# Side-chain swaps in a minibinder for molybdopterin oxidoreductase

The target is molybdopterin oxidoreductase from Bacillota.

Target sequence: MTKIMTCIVCPLGCQISVIDGEAEGYTCPRGKNWALQEAAMPMRILTTTVLLEGGELALLPVRTQGPVPKSKLTDCLRQANRLRVQAPVQAGQVLCPDLAETGVSLIAARTAGKK

Starting binder: NNFFLEAMKDGSEEEQEIAKIFAEQVDENGKIVYVNLFYDTKKSIRVLRKIALELGKRQGLEKEAEELFAEEFFKGRTDEESIQMAIDNVNAFL

None of these binders has been made or assayed, so every structure and outcome is a computed prediction.

## E to K at position 67

What does reversing a charge in the binder's fourth helix do?

Result: The variant scores below its parent, the best design so far. Neither has a reliable pose, so contacts cannot explain the difference. E67 stays.

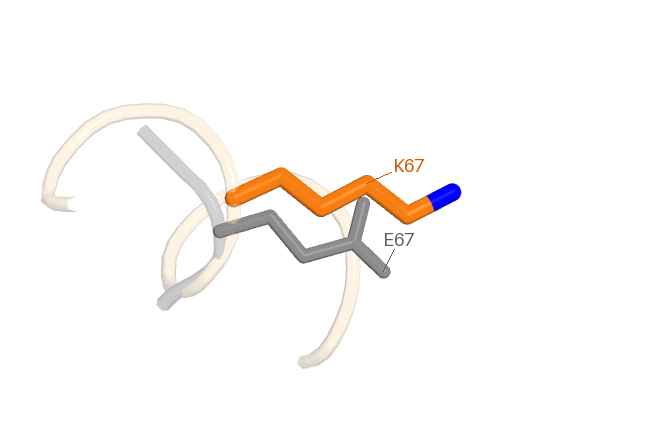
E to K at position 67, with no target residue near enough to draw; close-ups show old side chains gray, new ones orange and target residues blue. Dashes in these pictures mark polar contacts in a single prediction; the text follows the consensus of the predictions, so the two can differ.

## F to D at position 73

How does an acid fare in place of this aromatic loop residue?

Result: It scores far above the parent and is carried forward. A confident pose emerges, with D73 forming a salt bridge to target R82. Phenylalanine cannot pair with arginine this way, so the charge plausibly helps settle the binder.

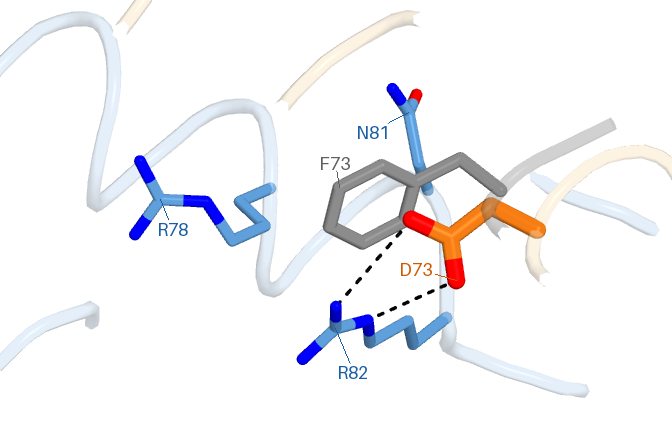
F to D at position 73, with target R78, N81 and R82.

## L to F at position 68

Does a larger hydrophobic side chain suit helix 4?

Result: The variant scores far below the parent. Binder L68 packs against target T74, L77 and R78; with phenylalanine, no dependable pose remains. The rigid ring may fit poorly where leucine nestles.

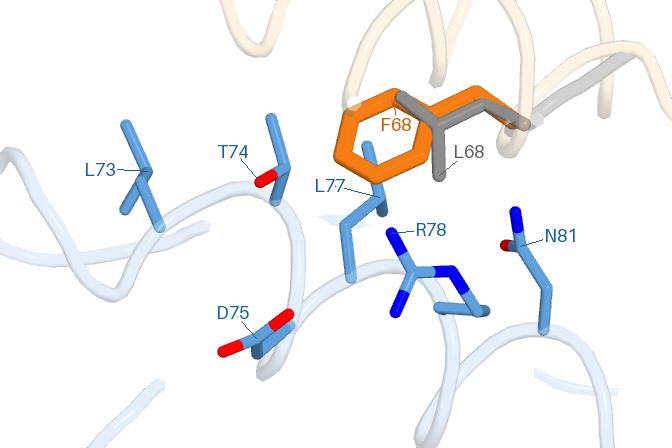
L to F at position 68, with target T74, L77 and R78.

## L to E at position 68, D to S at 73, R to N at 77, N to K at 89

What follows from rearranging charges across helix 4, a loop and helix 5?

Result: This combination scores far below the parent and has no trustworthy pose. It puts charge into L68's packing site and removes the acid facing target R82. It also replaces binder R77, which touches target L51 and hydrogen-bonds to N81's backbone, and binder N89, which touches target L77 and hydrogen-bonds to N81. No single swap can be blamed.

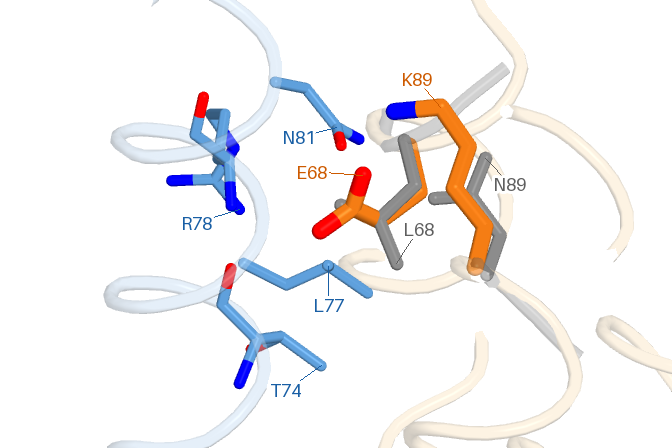
L to E at position 68 and N to K at 89, with target T74, L77, R78 and N81.

## E to D at position 67, E to A at 81, M to L at 85, F to Q at 93

How do these four helical swaps fare together?

Result: Together they score far below the parent, and the pose becomes uncertain. In the parent, E67 forms a salt bridge with target R78, E81 rests on target L51, A58 and L59, M85 on target N81, and F93 on target T74. Shorter side chains may leave gaps, though the effects cannot be separated.

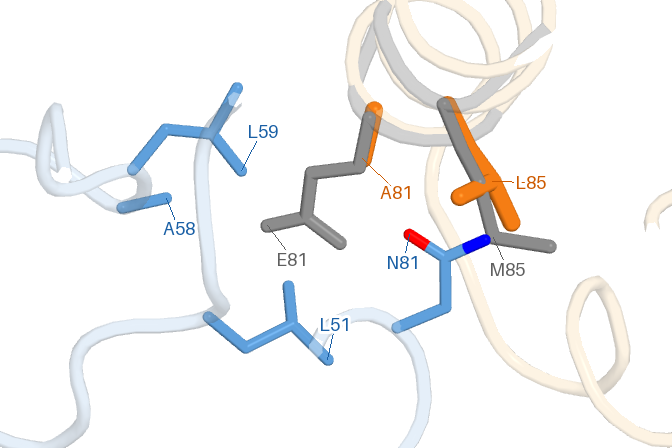
E to A at position 81 and M to L at 85, with target L51, A58, L59 and N81.

## F to S at position 38

What happens when a bulky loop residue becomes small and polar?

Result: The variant scores about level with the parent, which is kept. Neither side chain touches the target consistently, which probably explains the indifference.

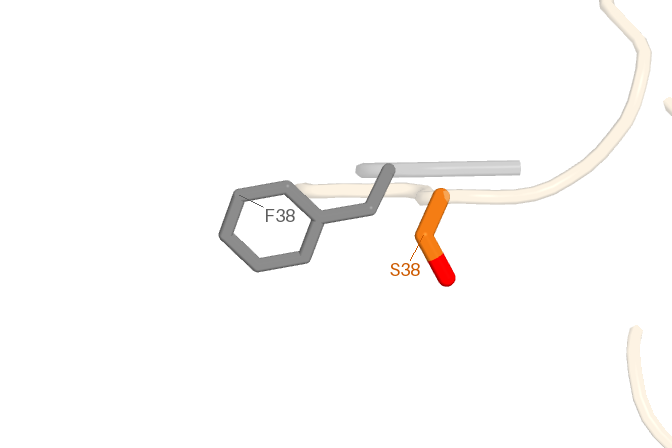
F to S at position 38, with no target residue near enough to draw.

## G to A at position 11

Does adding a methyl group to this binder loop matter?

Result: The score is essentially unchanged, and G11 stays. Neither residue makes a lasting target contact, and the loop appears to tolerate alanine's reduced flexibility.

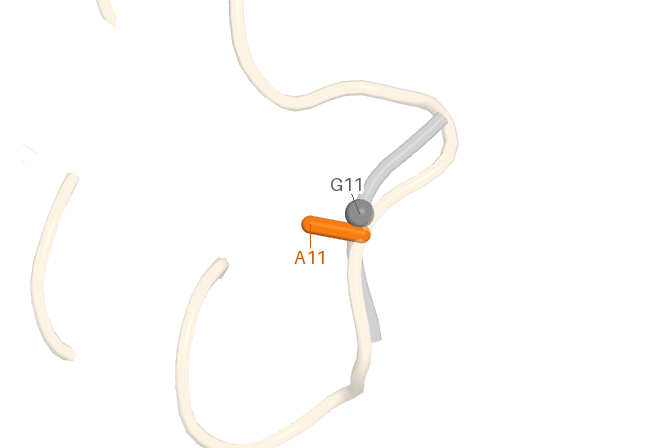
G to A at position 11, with no target residue near enough to draw.

## A to K at position 92

How does a long, charged side chain fare late in helix 5?

Result: Lysine scores far below alanine. Binder A92 only grazes target L73 and L77, yet the variant has no reliable pose. Bulk and charge beside these leucines are probably both unwelcome, so even a light contact can restrict the choice of residue.

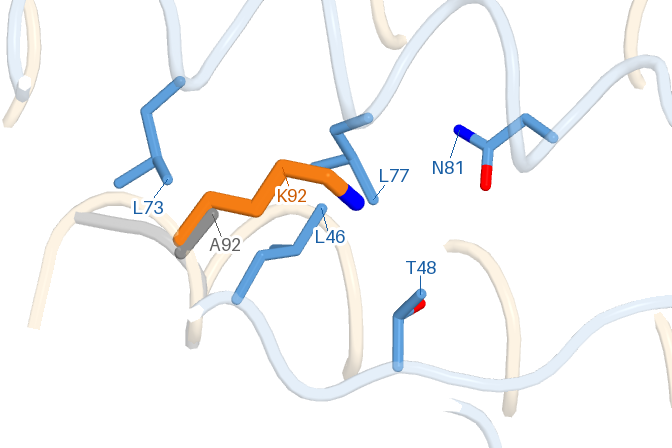
A to K at position 92, with target L73, L77 and N81.

## Q to N at position 84

What does shortening this helix 5 amide by one carbon do?

Result: The shorter amide scores far below the parent. Like Q84, N84 packs against target L59, and it adds a hydrogen bond to target T49, while binder E6 gains contact with target P11. These contacts do not explain the drop.

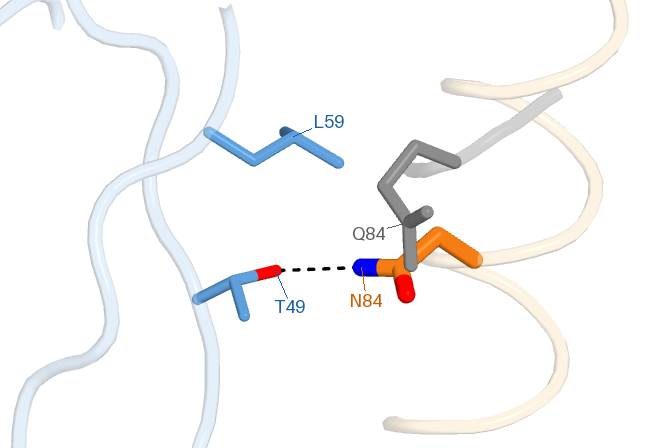
Q to N at position 84, with target T49 and L59.

## E to R at position 64, E to Q at 81, Q to D at 84, D to A at 88

What comes of redistributing charge along helices 4 and 5?

Result: The variant scores far below the parent, with no convincing pose. Binder D88 hydrogen-bonds to target T48 and T49, including T49's backbone, which alanine's side chain cannot do. The other swaps alter residues resting on target T74 (E64), L51, A58 and L59 (E81), and L59 (Q84), so the cause is unresolved.

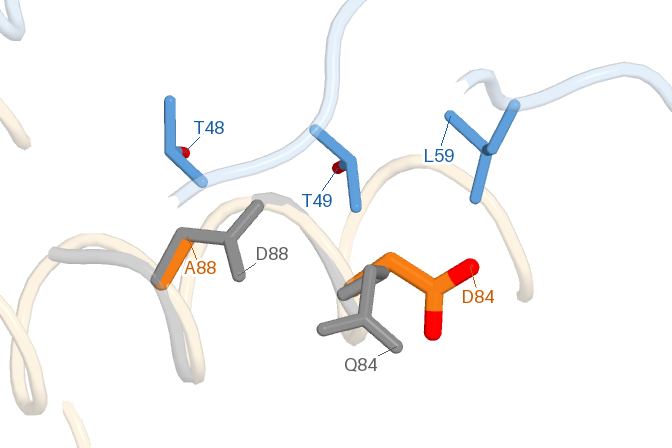
D to A at position 88 and Q to D at 84, with target T48, T49 and L59.

## D to G at position 88

What if this helix 5 side chain alone is removed?

Result: Glycine scores far below aspartate. The hydrogen bonds vanish, leaving faint contact with target T47 and T48, and the pose shifts. Binder A92 settles against target L77, but E67 and L68 lose target R78, and E81 loses target L59. D88 seems to hold the binder in register, although glycine may also loosen the helix.

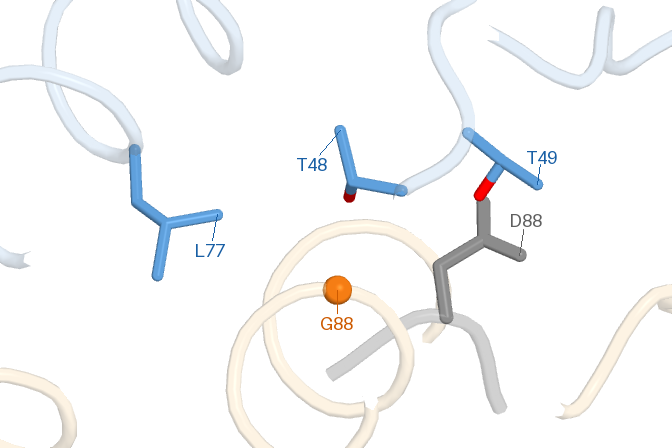
D to G at position 88, with target T48, T49 and L77.

## R to Y at position 77

How does an aromatic ring compare with arginine in this loop?

Result: With tyrosine, the design scores far below the parent and loses its defined pose. Binder R77 sits near the like-charged target R84, but it also packs on L51 and hydrogen-bonds to N81's backbone. Those contacts, which tyrosine may not reproduce, apparently outweigh any repulsion.

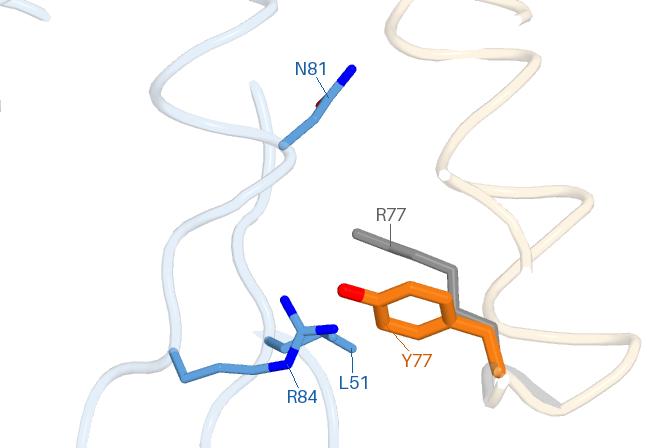
R to Y at position 77, with target L51, N81 and R84.

## D to P at position 73, E to M at 81, Q to L at 84, N to M at 89

What happens when four polar residues become nonpolar?

Result: The set scores far below the parent, and no pose is dependable. Binder positions 81, 84 and 89 all touch target leucines, but the new side chains cannot keep D73's salt bridge to target R82 or N89's hydrogen bond to target N81. Those losses could mask any packing benefit.

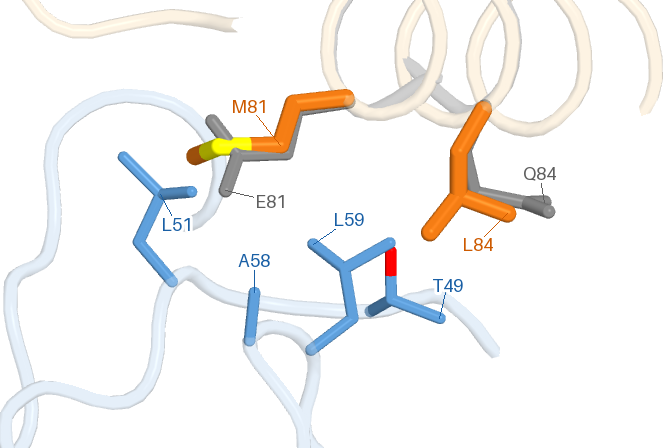
E to M at position 81 and Q to L at 84, with target T49, L51, A58 and L59.

## E to D at position 6, L to S at 37, F to S at 38, D to E at 73

How do two resized acids and two loop serines fare?

Result: This variant scores above the parent, and all four swaps are carried forward. In helix 1, D6 touches target P11, whereas E6 had no steady contact. E73 keeps the salt bridge to target R82 with a longer side chain. Positions 37 and 38 still have no steady target contact. The swap at 38 made little difference alone, and the gain cannot be assigned to any one change.

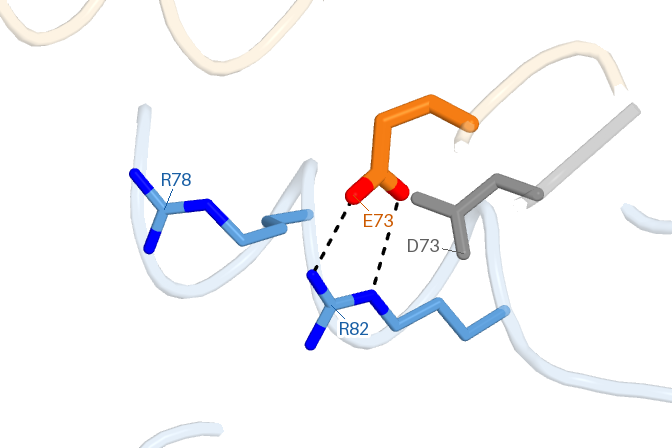
D to E at position 73, with target R78 and R82.

## M to T at position 85

Does a short, branched residue suit this part of helix 5?

Result: Threonine scores far below the parent's methionine. M85 packs against target N81, which T85 scarcely reaches. Binder Q84 also loses packing it has on target T49 in this parent, while Q59 gains packing on target K70. Methionine's reach and greater helix preference probably both matter.

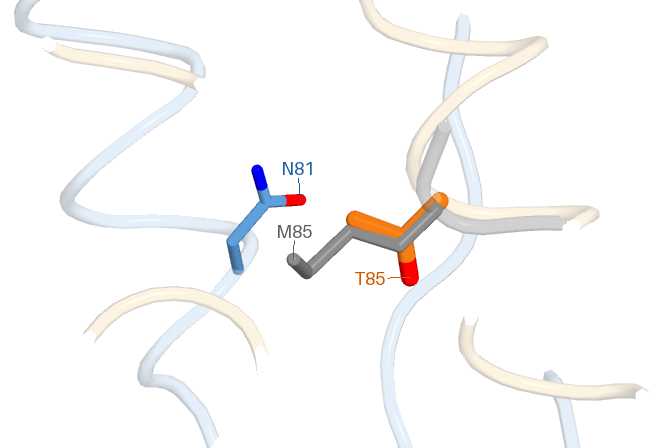
M to T at position 85, with target N81.

## F to M at position 3, R to Q at 58, E to Y at 67, N to H at 89

What is the effect of swaps spread over four helices?

Result: The variant scores far below the parent and lacks a reliable pose. Binder R58, in helix 3, packs on target T6 and I8 and hydrogen-bonds to the backbone of C7, C10 and P11, a network glutamine is unlikely to match. Tyrosine also cannot form E67's salt bridge to target R78. F3 brushing target P11 and N89 bonding to target N81 are altered too, so no cause is isolated.

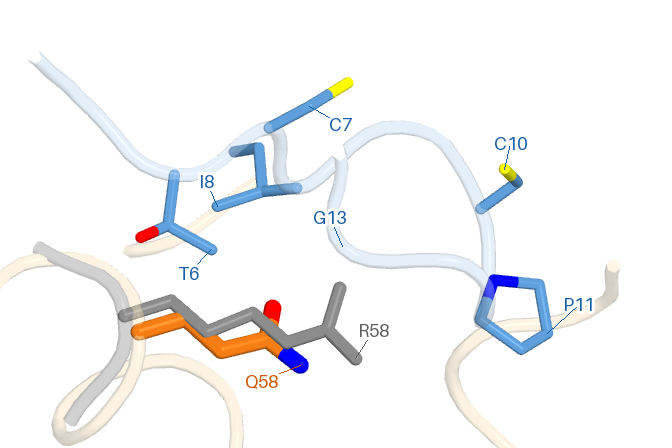
R to Q at position 58, with target T6, C7, I8, C10 and P11.

## The best design

The best design carries D6, S37, S38 and E73. It scores far above the start and has a confident predicted interface.

Its sequence: NNFFLDAMKDGSEEEQEIAKIFAEQVDENGKIVYVNSSYDTKKSIRVLRKIALELGKRQGLEKEAEELFAEEEFKGRTDEESIQMAIDNVNAFL

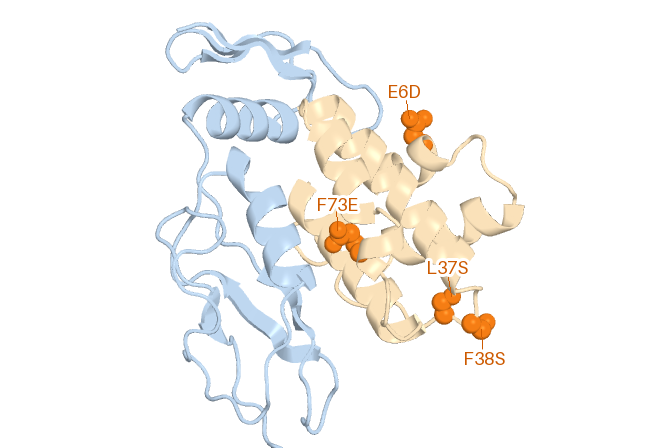
The whole final complex, target pale blue and binder pale orange, with side chains that differ from the start as orange spheres.

## What this target wants

The predictions favor an acid at binder position 73, facing target R82. E67 supplies a second salt bridge, to target R78. Along the same target helix, they favor leucine at 68, methionine at 85 and a small residue at 92, with R77 reaching target L51 and N81's backbone.

Against the target's strands, the models favor D88 for hydrogen bonds to T48 and T49, and glutamine over asparagine at 84. R58 grips the target's cysteine-bearing loop, N89 bonds to target N81, and E64, E81 and F93 add packing, though these five were changed only in groups.

The predictions argue against rings at 68 or 77, lysine at 92, and trimming 84, 85 or 88. Binder loop positions 11 and 38 appear tolerant.